A tryptophan sits on one strand of this GrpB family protein from Halobacteria, among other ring-bearing side chains and across from a helical stretch of mixed greasy and charged residues. That surface is the site for a 63-residue minibinder. Nothing here was measured: structures and outcomes alike are computational predictions.

Target: MVDANDDPIELVPARYDAWRECFVAERDRVSDVLTGASLETTVARIEHVGSTAVPNLAAKDIVDLDIVVADGAVSDVSRAVEFELGGDRIENGDHWQPVFRRETGQRFNDHVFATSSDGWKISVVTRDLLRASPALRTEYETLKRDLTDDHDDLVAYSEGKTVFIERLLEVARTDDDLTFGFPVPTIES

Starting binder: MEEEERFEEIKREVEENDLSFREILRLFLEFNREFGLSDSEFIQKVSEVAPEYAGTFYKLNFR

Here is the predicted structure of the unmutated complex.
């Protein structure tokens, strides 16, 4: 049974290799579904994102996938995933429709994004910067732990994370050694 | 104030005032703090008002 309200609150120690294996298995399940539904040609990429996609980083035990598809295909893809694999699908308009899933005890957030949307781009940039910088990983982990301990935690947590992610995006925009194949978005645009 | 009345106020405020991402985020976080929405309910309400931001809101608000 998959329930979005069942999110674990606490960070667990890094399990990067196991989370990577879970991502590969879920990616393959999704790919099989989309091939069976003749939707495979709509898929631009399937990315492992979020903290579980970063080595040596404590994270919530939920594996995030960004299933990036042609604009106009988001609903067809998210429905096919829900129909064949189960889960709790949110029909969030044309640009992002997640399917919250559990498979053999592992939770997955299968995010179906339109290629033109910024959400998956922010996730990819954030992941790549954290992969490249142990110092940024340490900052992010400390920030998440500190914000989780705050009594006014939801507003402060979200604002603190937003500020940090905006800083990562600015680092990505100004670092001549980093290229992403798309312009790095801003959160407020 | 009732949940639905407050939500309709937020919807009007966003539509009428061309609010920024952070202004919309704060409104929804305060709404959720007051009414205790499930993740699904929160995402659905953000999606109705600011669908372009719902994925980012989810990733920033829920671990």
């Amino acid at each position: 049974m998959v329930d979005a309200n069942d999110d674990p609150i606490e960070l667990v120690p890094a399990r990067y290799d196991a989370w990577r294996e879970c991502f590969v298995a879920e990616r393959d399940r999704v790919s099989d579904v989309l091939t069976g539904a003749s939707l495979e040609t709509t898929v631009a990429r399937i990315e492992h994102v979020g903290s579980t996609a970063v080595p040596n980083l404590a994270a919530k035990d939920i594996v995030d996938l960004d299933i990036v598809v042609a604009d106009g295909a988001v609903s067809d893809v998210s429905r096919a995933v829900e129909f064949e694999l189960g889960g709790d699908r949110i029909e969030n308009g044309d640009h992002w429709q997640p399917v919250f899933r559990r498979e053999t005890g592992q939770r997955f957030n299968d995010h179906v994004f339109a290629t033109s949307s910024d959400g998956w781009k922010i996730s990819v940039v954030t992941r790549d910067l954290l992969r490249a910088s142990p110092a940024l990983r340490t900052e992010y982990e400390t920030l998440k732990r500190d914000l989780t301990d705050d009594h006014d935690d939801l507003v402060a947590y979200s604002e603190g994370k937003t500020v940090f992610i905006e800083r990562l995006l600015e680092v990505a925009r100004t670092d001549d050694d980093l290229t992403f194949g798309f312009p790095v978005p801003t959160i407020e645009s | 104030m009732e949940e639905e009345e407050r939500f309709e106020e937020i919807k009007r405020e966003v539509e009428e005032n061309d609010l920024s991402f952070r202004e919309i985020l704060r409104l929804f976080l305060e709404f959720n703090r007051e009414f205790g929405l499930s993740d699904s309910e929160f995402i659905q309400k953000v999606s109705e008002v600011a669908p372009e931001y719902a994925g980012t809101f989810y990733k920033l608000n829920f671990r």

Each mutant is built on the best design so far, called the template, and compared with it.

## Mutant 1: G55A

The G55A mutant is predicted to associate with the target more readily than the template. Gly55, in the binder's fourth helix, only grazes the target's Trp96 and Phe113, while alanine rests against both. Its methyl group probably fills a small gap and steadies the helix. This becomes the template.

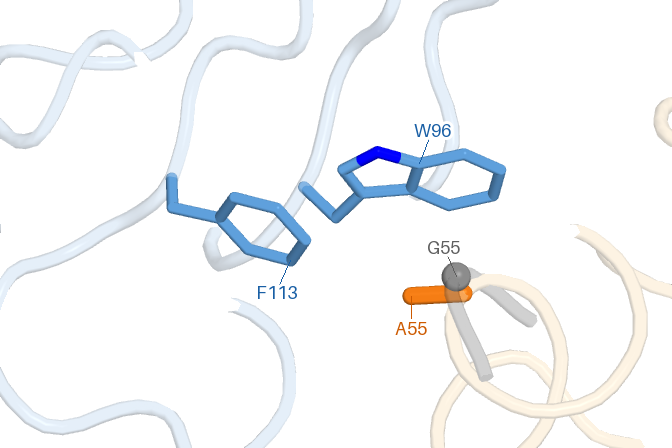
G55A beside the target's Trp96 and Phe113, with the old side chain gray, the new one orange and target residues blue. Dashes in these pictures mark polar contacts in a single prediction; the text goes by what most predictions agree on, which may be fewer bonds.

## Mutant 2: Q44Y, R63A

According to the prediction, Q44Y with R63A makes the binder worse at holding the target. Binder position 44 hardly reaches the target's Ile90 with either side chain. Shortening Arg63, at the binder's tip, gives up contact with the target's Lys60, so the pair may simply remove more than it adds.

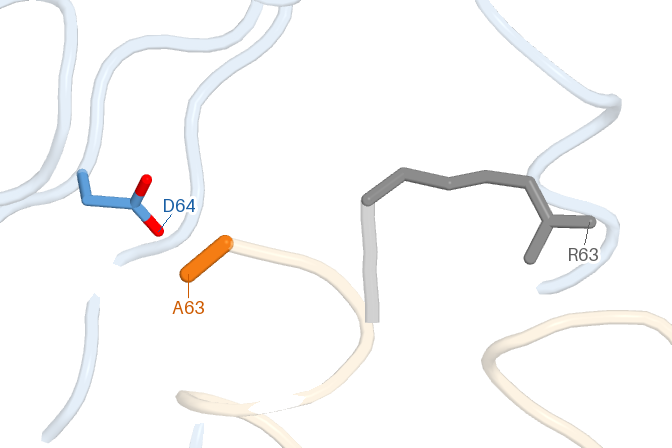
R63A near the target's Asp64, with the old binder laid onto the new pose.

## Mutant 3: R22K, E41D, P51K

Carrying R22K, E41D and P51K, the design is probably a far weaker binder, and it finds no reliable placement. In the template, Arg22 forms a salt bridge with the target's Glu166, Pro51's backbone hydrogen-bonds to the target's Asn92, and Glu41 has no steady partner. Two swaps preserve charge, and the contacts don't identify a culprit.

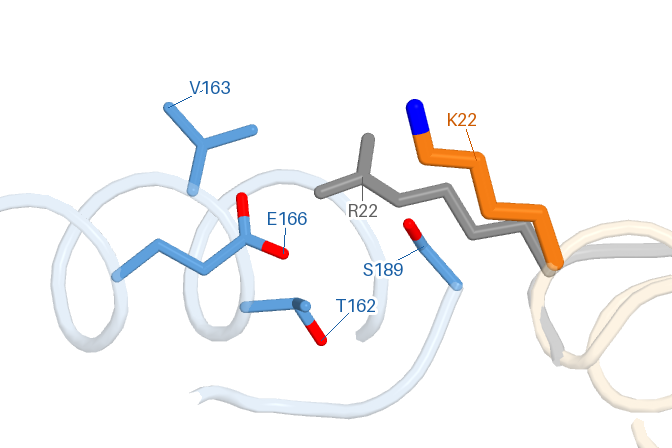
R22K near the target's Thr162 and Glu166, with the mutant laid onto the earlier pose.

## Mutant 4: L29D, N61E

L29D with N61E is predicted to leave a much poorer binder, with no dependable pose. The template's Leu29 leans on the target's Val155, and its Asn61 hydrogen-bonds to the target's Ser158. Both become acids, which are costly to bury and may be repelled by the target's nearby Glu159.

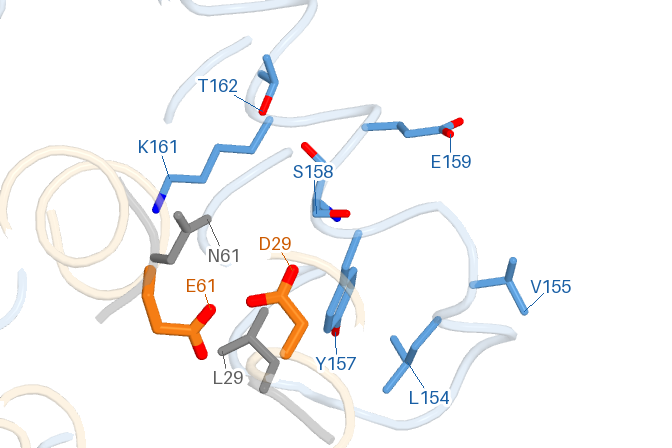
N61E and L29D near the target's Val155, Ser158 and Glu159.

## Mutant 5: L29P

In the model, the L29P mutant associates less readily than the template. Binder position 29 trades the target's Val155 for Leu154, and the binder's Arg33 loses a salt bridge to the target's Asp153. Proline lacks the backbone NH a helix relies on, so it may distort the second helix.

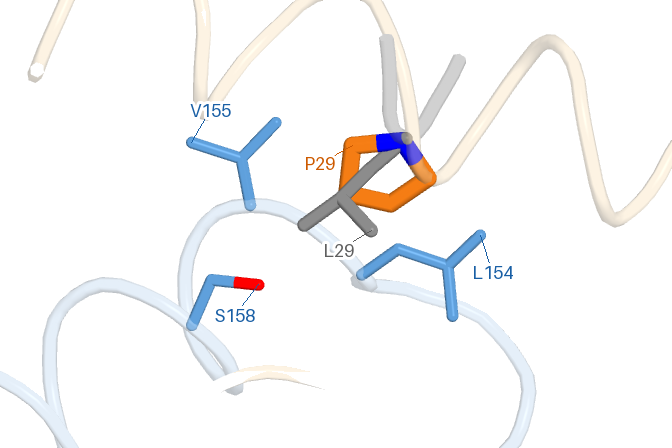
L29P beside the target's Leu154, Val155 and Ser158.

## Mutant 6: D39Q, Y58W, L60I

Together, D39Q, Y58W and L60I are predicted to improve the binder's hold. Like the tyrosine before it, the binder's Trp58 nestles against the target's Trp96, Phe100 and His111. It exchanges a hydrogen bond to the target's Asn109 for close contact, and its larger ring plausibly covers this aromatic patch better.

The binder's Ile60 moves from the target's Ile165 and Ile187 to Ser158 and Thr162, keeping a backbone hydrogen bond to Lys161. Its Gln39 makes only glancing contacts. Credit can't be divided, and all three carry forward.

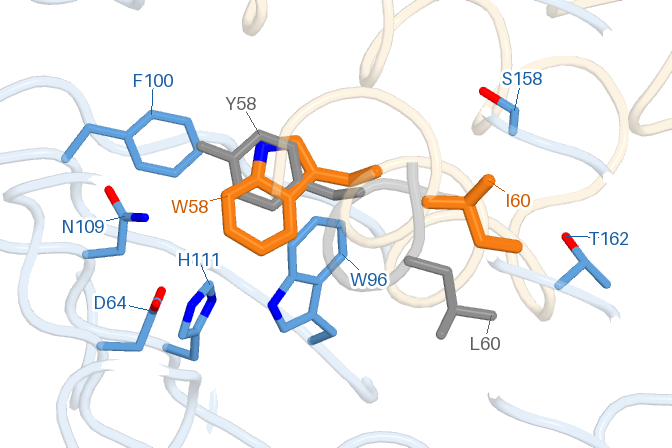
Y58W and L60I with the target's Trp96, Phe100, His111, Ser158 and Thr162.

## Mutant 7: A54V, W58H, I60S

With A54V, W58H and I60S, the design is probably far weaker than the template and has no trustworthy pose. Valine adds bulk where the binder's Ala54 meets the target's Trp96, while histidine and serine shrink two hydrophobic contacts. Either crowding or lost burial could be responsible.

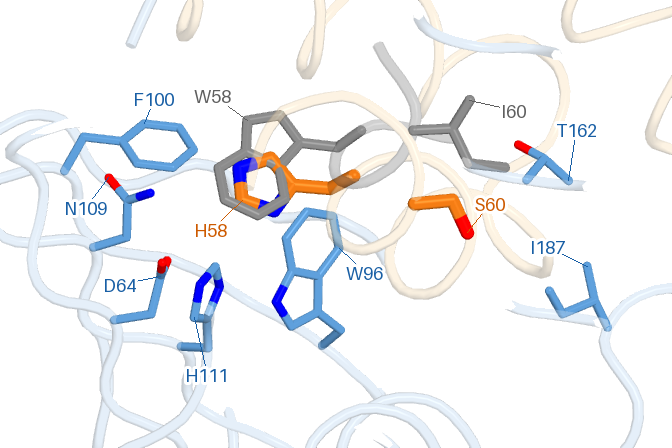
W58H and I60S near the target's Trp96, Phe100, His111 and Thr162.

## Mutant 8: S47Q, W58Q

S47Q plus W58Q is expected to leave a far poorer binder, whose position is uncertain. The template's Ser47 hydrogen-bonds to the target's Asn92, and glutamine may be too long to do the same. At binder position 58, it offers no ring for the target's aromatic patch.

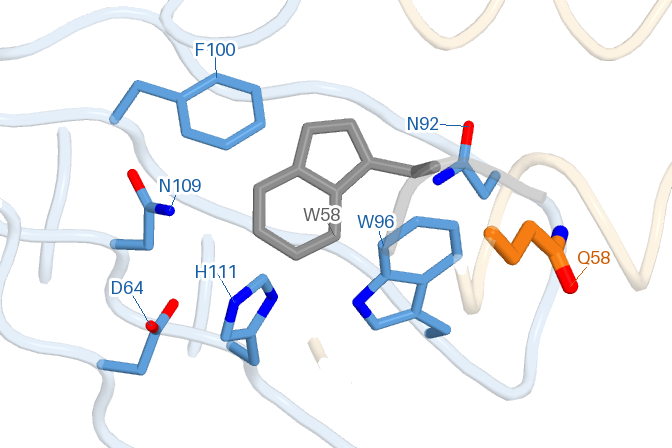
W58Q facing the target's Trp96, Phe100, Asn109 and His111.

## Mutant 9: A54P

The A54P mutant is computed to associate far less readily, without a credible pose. The binder's Ala54 lies directly against the target's Trp96. Proline probably disturbs that fit, or the helix that also carries the binder's Ala55 and Trp58.

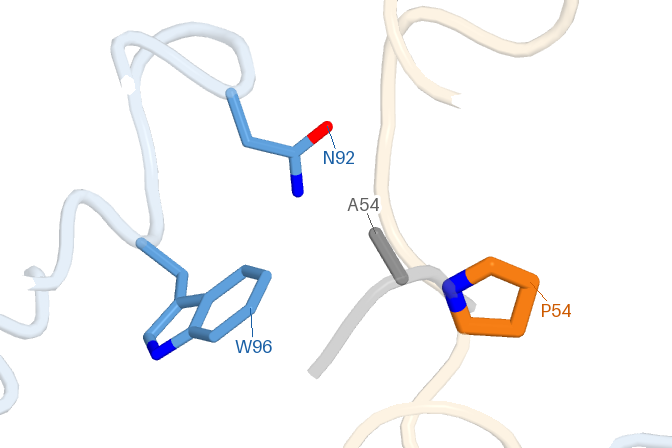
A54P next to the target's Asn92 and Trp96.

## Mutant 10: L29F, E30L, K59R

According to the prediction, L29F, E30L and K59R leave the binder's hold about the same. Its Phe29 and Leu30 both reach the target's Leu154, but Arg59 loses lysine's hydrogen bond to the target's Ser123. The binder's Arg26 also drops its salt bridge to the target's Glu159. Gains and losses may cancel, and the template stays.

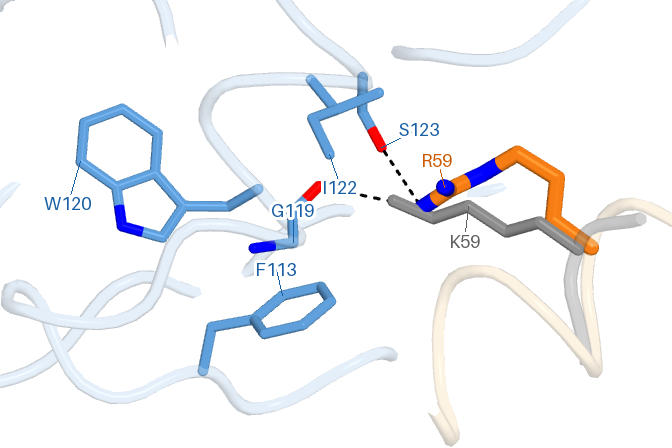
K59R near the target's Phe113, Ile122 and Ser123.

## Mutant 11: F21P, I43E, F62Y

Carrying F21P, I43E and F62Y, the design is probably a weaker binder, and it docks differently. Its residue 21 leaves the target's Ile187 and Glu188 for Leu154. Glu43 keeps none of isoleucine's contacts with the target's Ile90, Asn92, Trp96 and Phe100. The binder's Tyr62 now meets the target's Ile90 and Phe100, apparently without making up the loss.

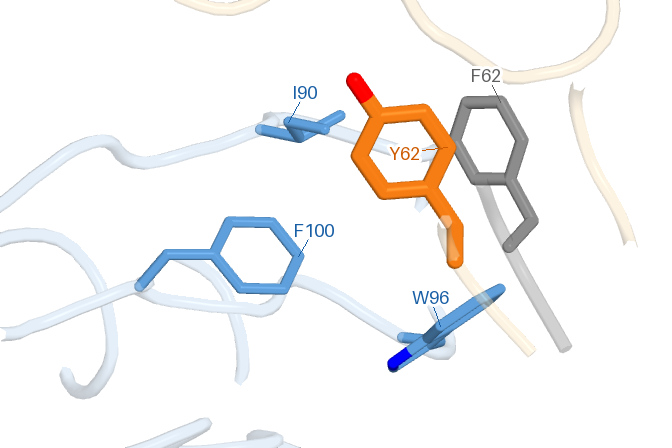
F62Y by the target's Ile90, Trp96 and Phe100, with the old binder laid onto the new pose.

## Mutant 12: R22M, T56I

Against the template, R22M with T56I is predicted to give a better binder. Its residue 22 surrenders the salt bridge to the target's Glu166, and methionine lies along the target's Glu159 and Thr162, which the binder's Leu25 now also contacts. Ile56 only brushes the target's Ile165. Extra nonpolar contact may outweigh an exposed charge pair, though neither mutation is tested alone. Both join the template.

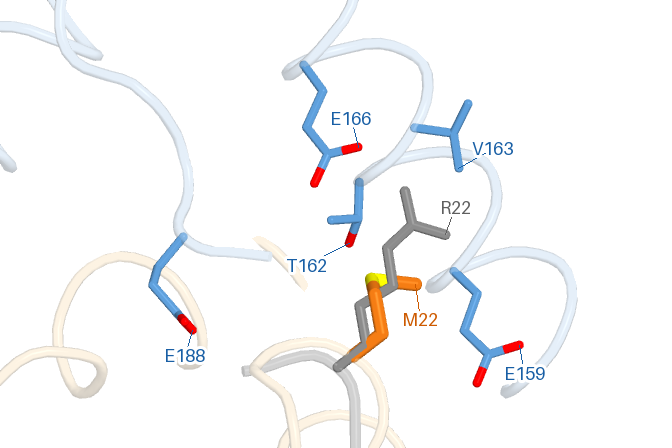
R22M beside the target's Glu159, Thr162 and Glu166.

## Mutant 13: A54Y, K59Y

With A54Y and K59Y, predicted association falls far below the template's, and no convincing pose emerges. The template's Ala54 touches the target's Trp96, and its Lys59 has a backbone hydrogen bond to the target's Lys161. Two bulky rings may keep the fourth helix from seating.

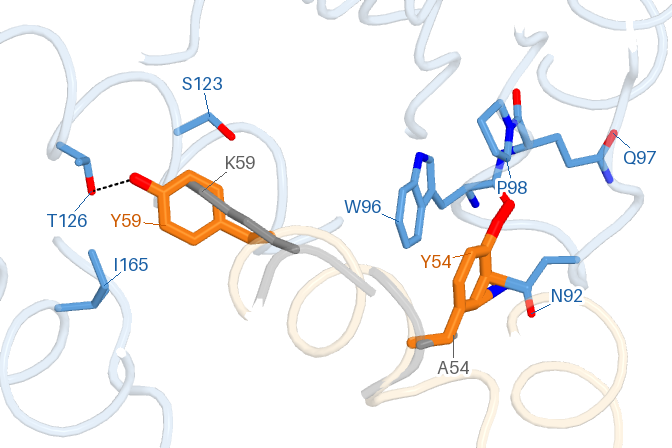
K59Y and A54Y near the target's Trp96, Pro98 and Ser123.

## Mutant 14: Y53N, W58E, I60N

Y53N, W58E and I60N are predicted to make the binder much worse at holding the target, leaving its placement unresolved. The template's Tyr53 hydrogen-bonds to the target's Glu188, which asparagine may not reach. Binder positions 58 and 60 turn polar, probably forfeiting hydrophobic contact on both sides of the site.

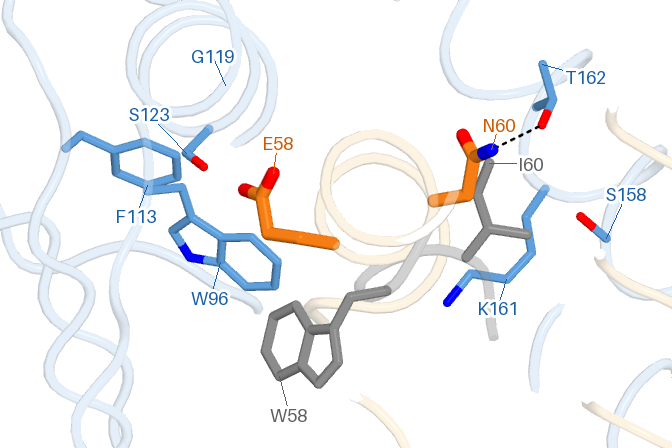
W58E and I60N near the target's Trp96, Ser158 and Thr162.

## Mutant 15: L29V

With L29V, the binder is probably about as strong as the template, which is retained. Valine keeps leucine's contacts with the target's Val155 and Ser158 and adds Leu154, while the binder's Leu25 slips off the target's Thr162. This spot seems to tolerate hydrophobic side chains of different sizes.

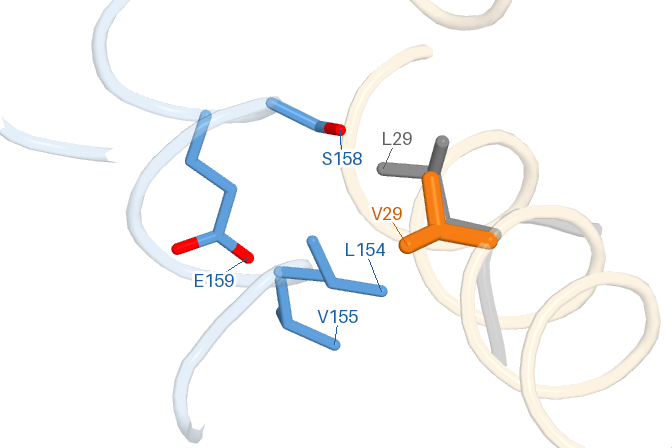
L29V against the target's Leu154, Val155 and Ser158.

## Mutant 16: E30R, A55G

E30R with A55G is predicted to leave a far poorer binder. Its Arg30 loses glutamate's contact with the target's Val155, and Gly55 again only skims the target's Trp96 and Phe113. That agrees with the first mutant on the value of the methyl group, though the arginine may share the blame.

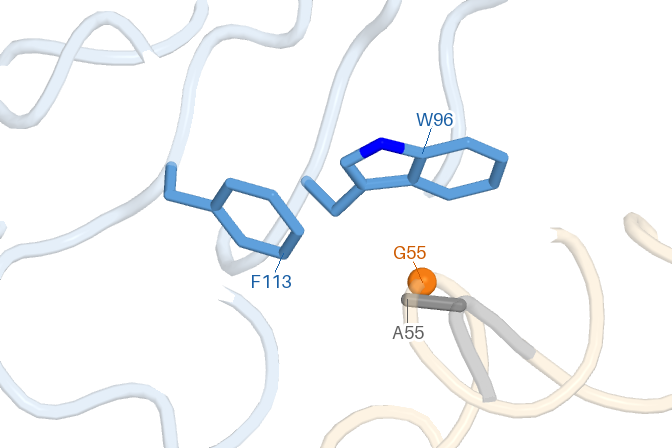
A55G facing the target's Trp96 and Phe113.

## Mutant 17: L29V, Q39E

The mutant with L29V and Q39E is expected to associate about as readily as the template, so neither is kept. The binder's Val29 touches the target's Leu154 and Val155. Its Glu39 loses glutamine's contacts with the target's Ala4 and Phe100 and the hydrogen bond to Asp7, which suggests these contribute little.

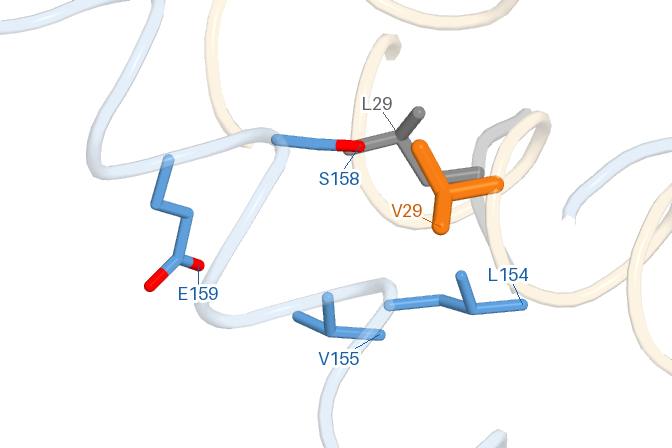
L29V near the target's Leu154, Val155 and Glu159.

## Mutant 18: R33E, S40K

According to the prediction, R33E with S40K makes the binder better at holding the target. Its residue 33 gives up a hydrogen bond to the backbone of the target's Asp152 and now just grazes Val155. The binder's Lys40 lies against the target's Ile90, which serine scarcely reached. Lysine's long carbon chain may help, but the contacts don't settle the cause. Both mutations are kept.

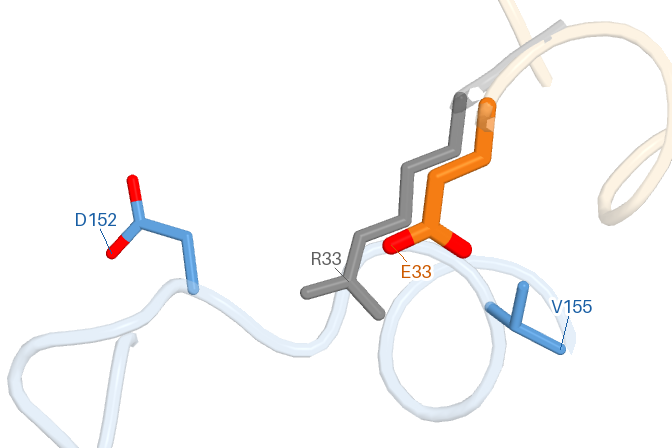
R33E near the target's Asp152 and Val155.

## What the target wants

Mutant 18 is the best design overall, predicted to bind far better than the start, with a confidently modelled interface. It carries R22M, R33E, D39Q, S40K, G55A, T56I, Y58W and L60I.

Final binder: MEEEERFEEIKREVEENDLSFMEILRLFLEFNEEFGLSQKEFIQKVSEVAPEYAAIFWKINFR

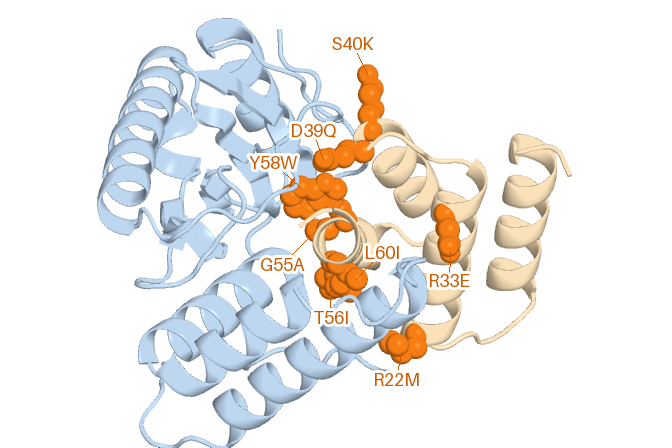
The final complex, with the target pale blue, the binder pale orange and side chains that differ from the start as orange spheres.

The predictions favor a close hydrophobic fit around the target's Trp96, Phe100, His111 and Phe113. On the binder, that means alanines at 54 and 55, a large aromatic at 58 and isoleucine at 43, with Ser47 hydrogen-bonding to the target's Asn92.

Along the target's Val155 to Thr162, they favor nonpolar binder residues: Phe21, Met22, Ile60, and leucine or valine at 29. The binder's Arg26 adds a salt bridge to the target's Glu159, while position 39 looks forgiving.

The predictions argue against proline at binder positions 29 and 54, and against glycine at 55. Bulk at 54, an acid at 29 or 43, and smaller polar residues at 58 or 60 also look unfavorable, though these were tried only alongside other mutations.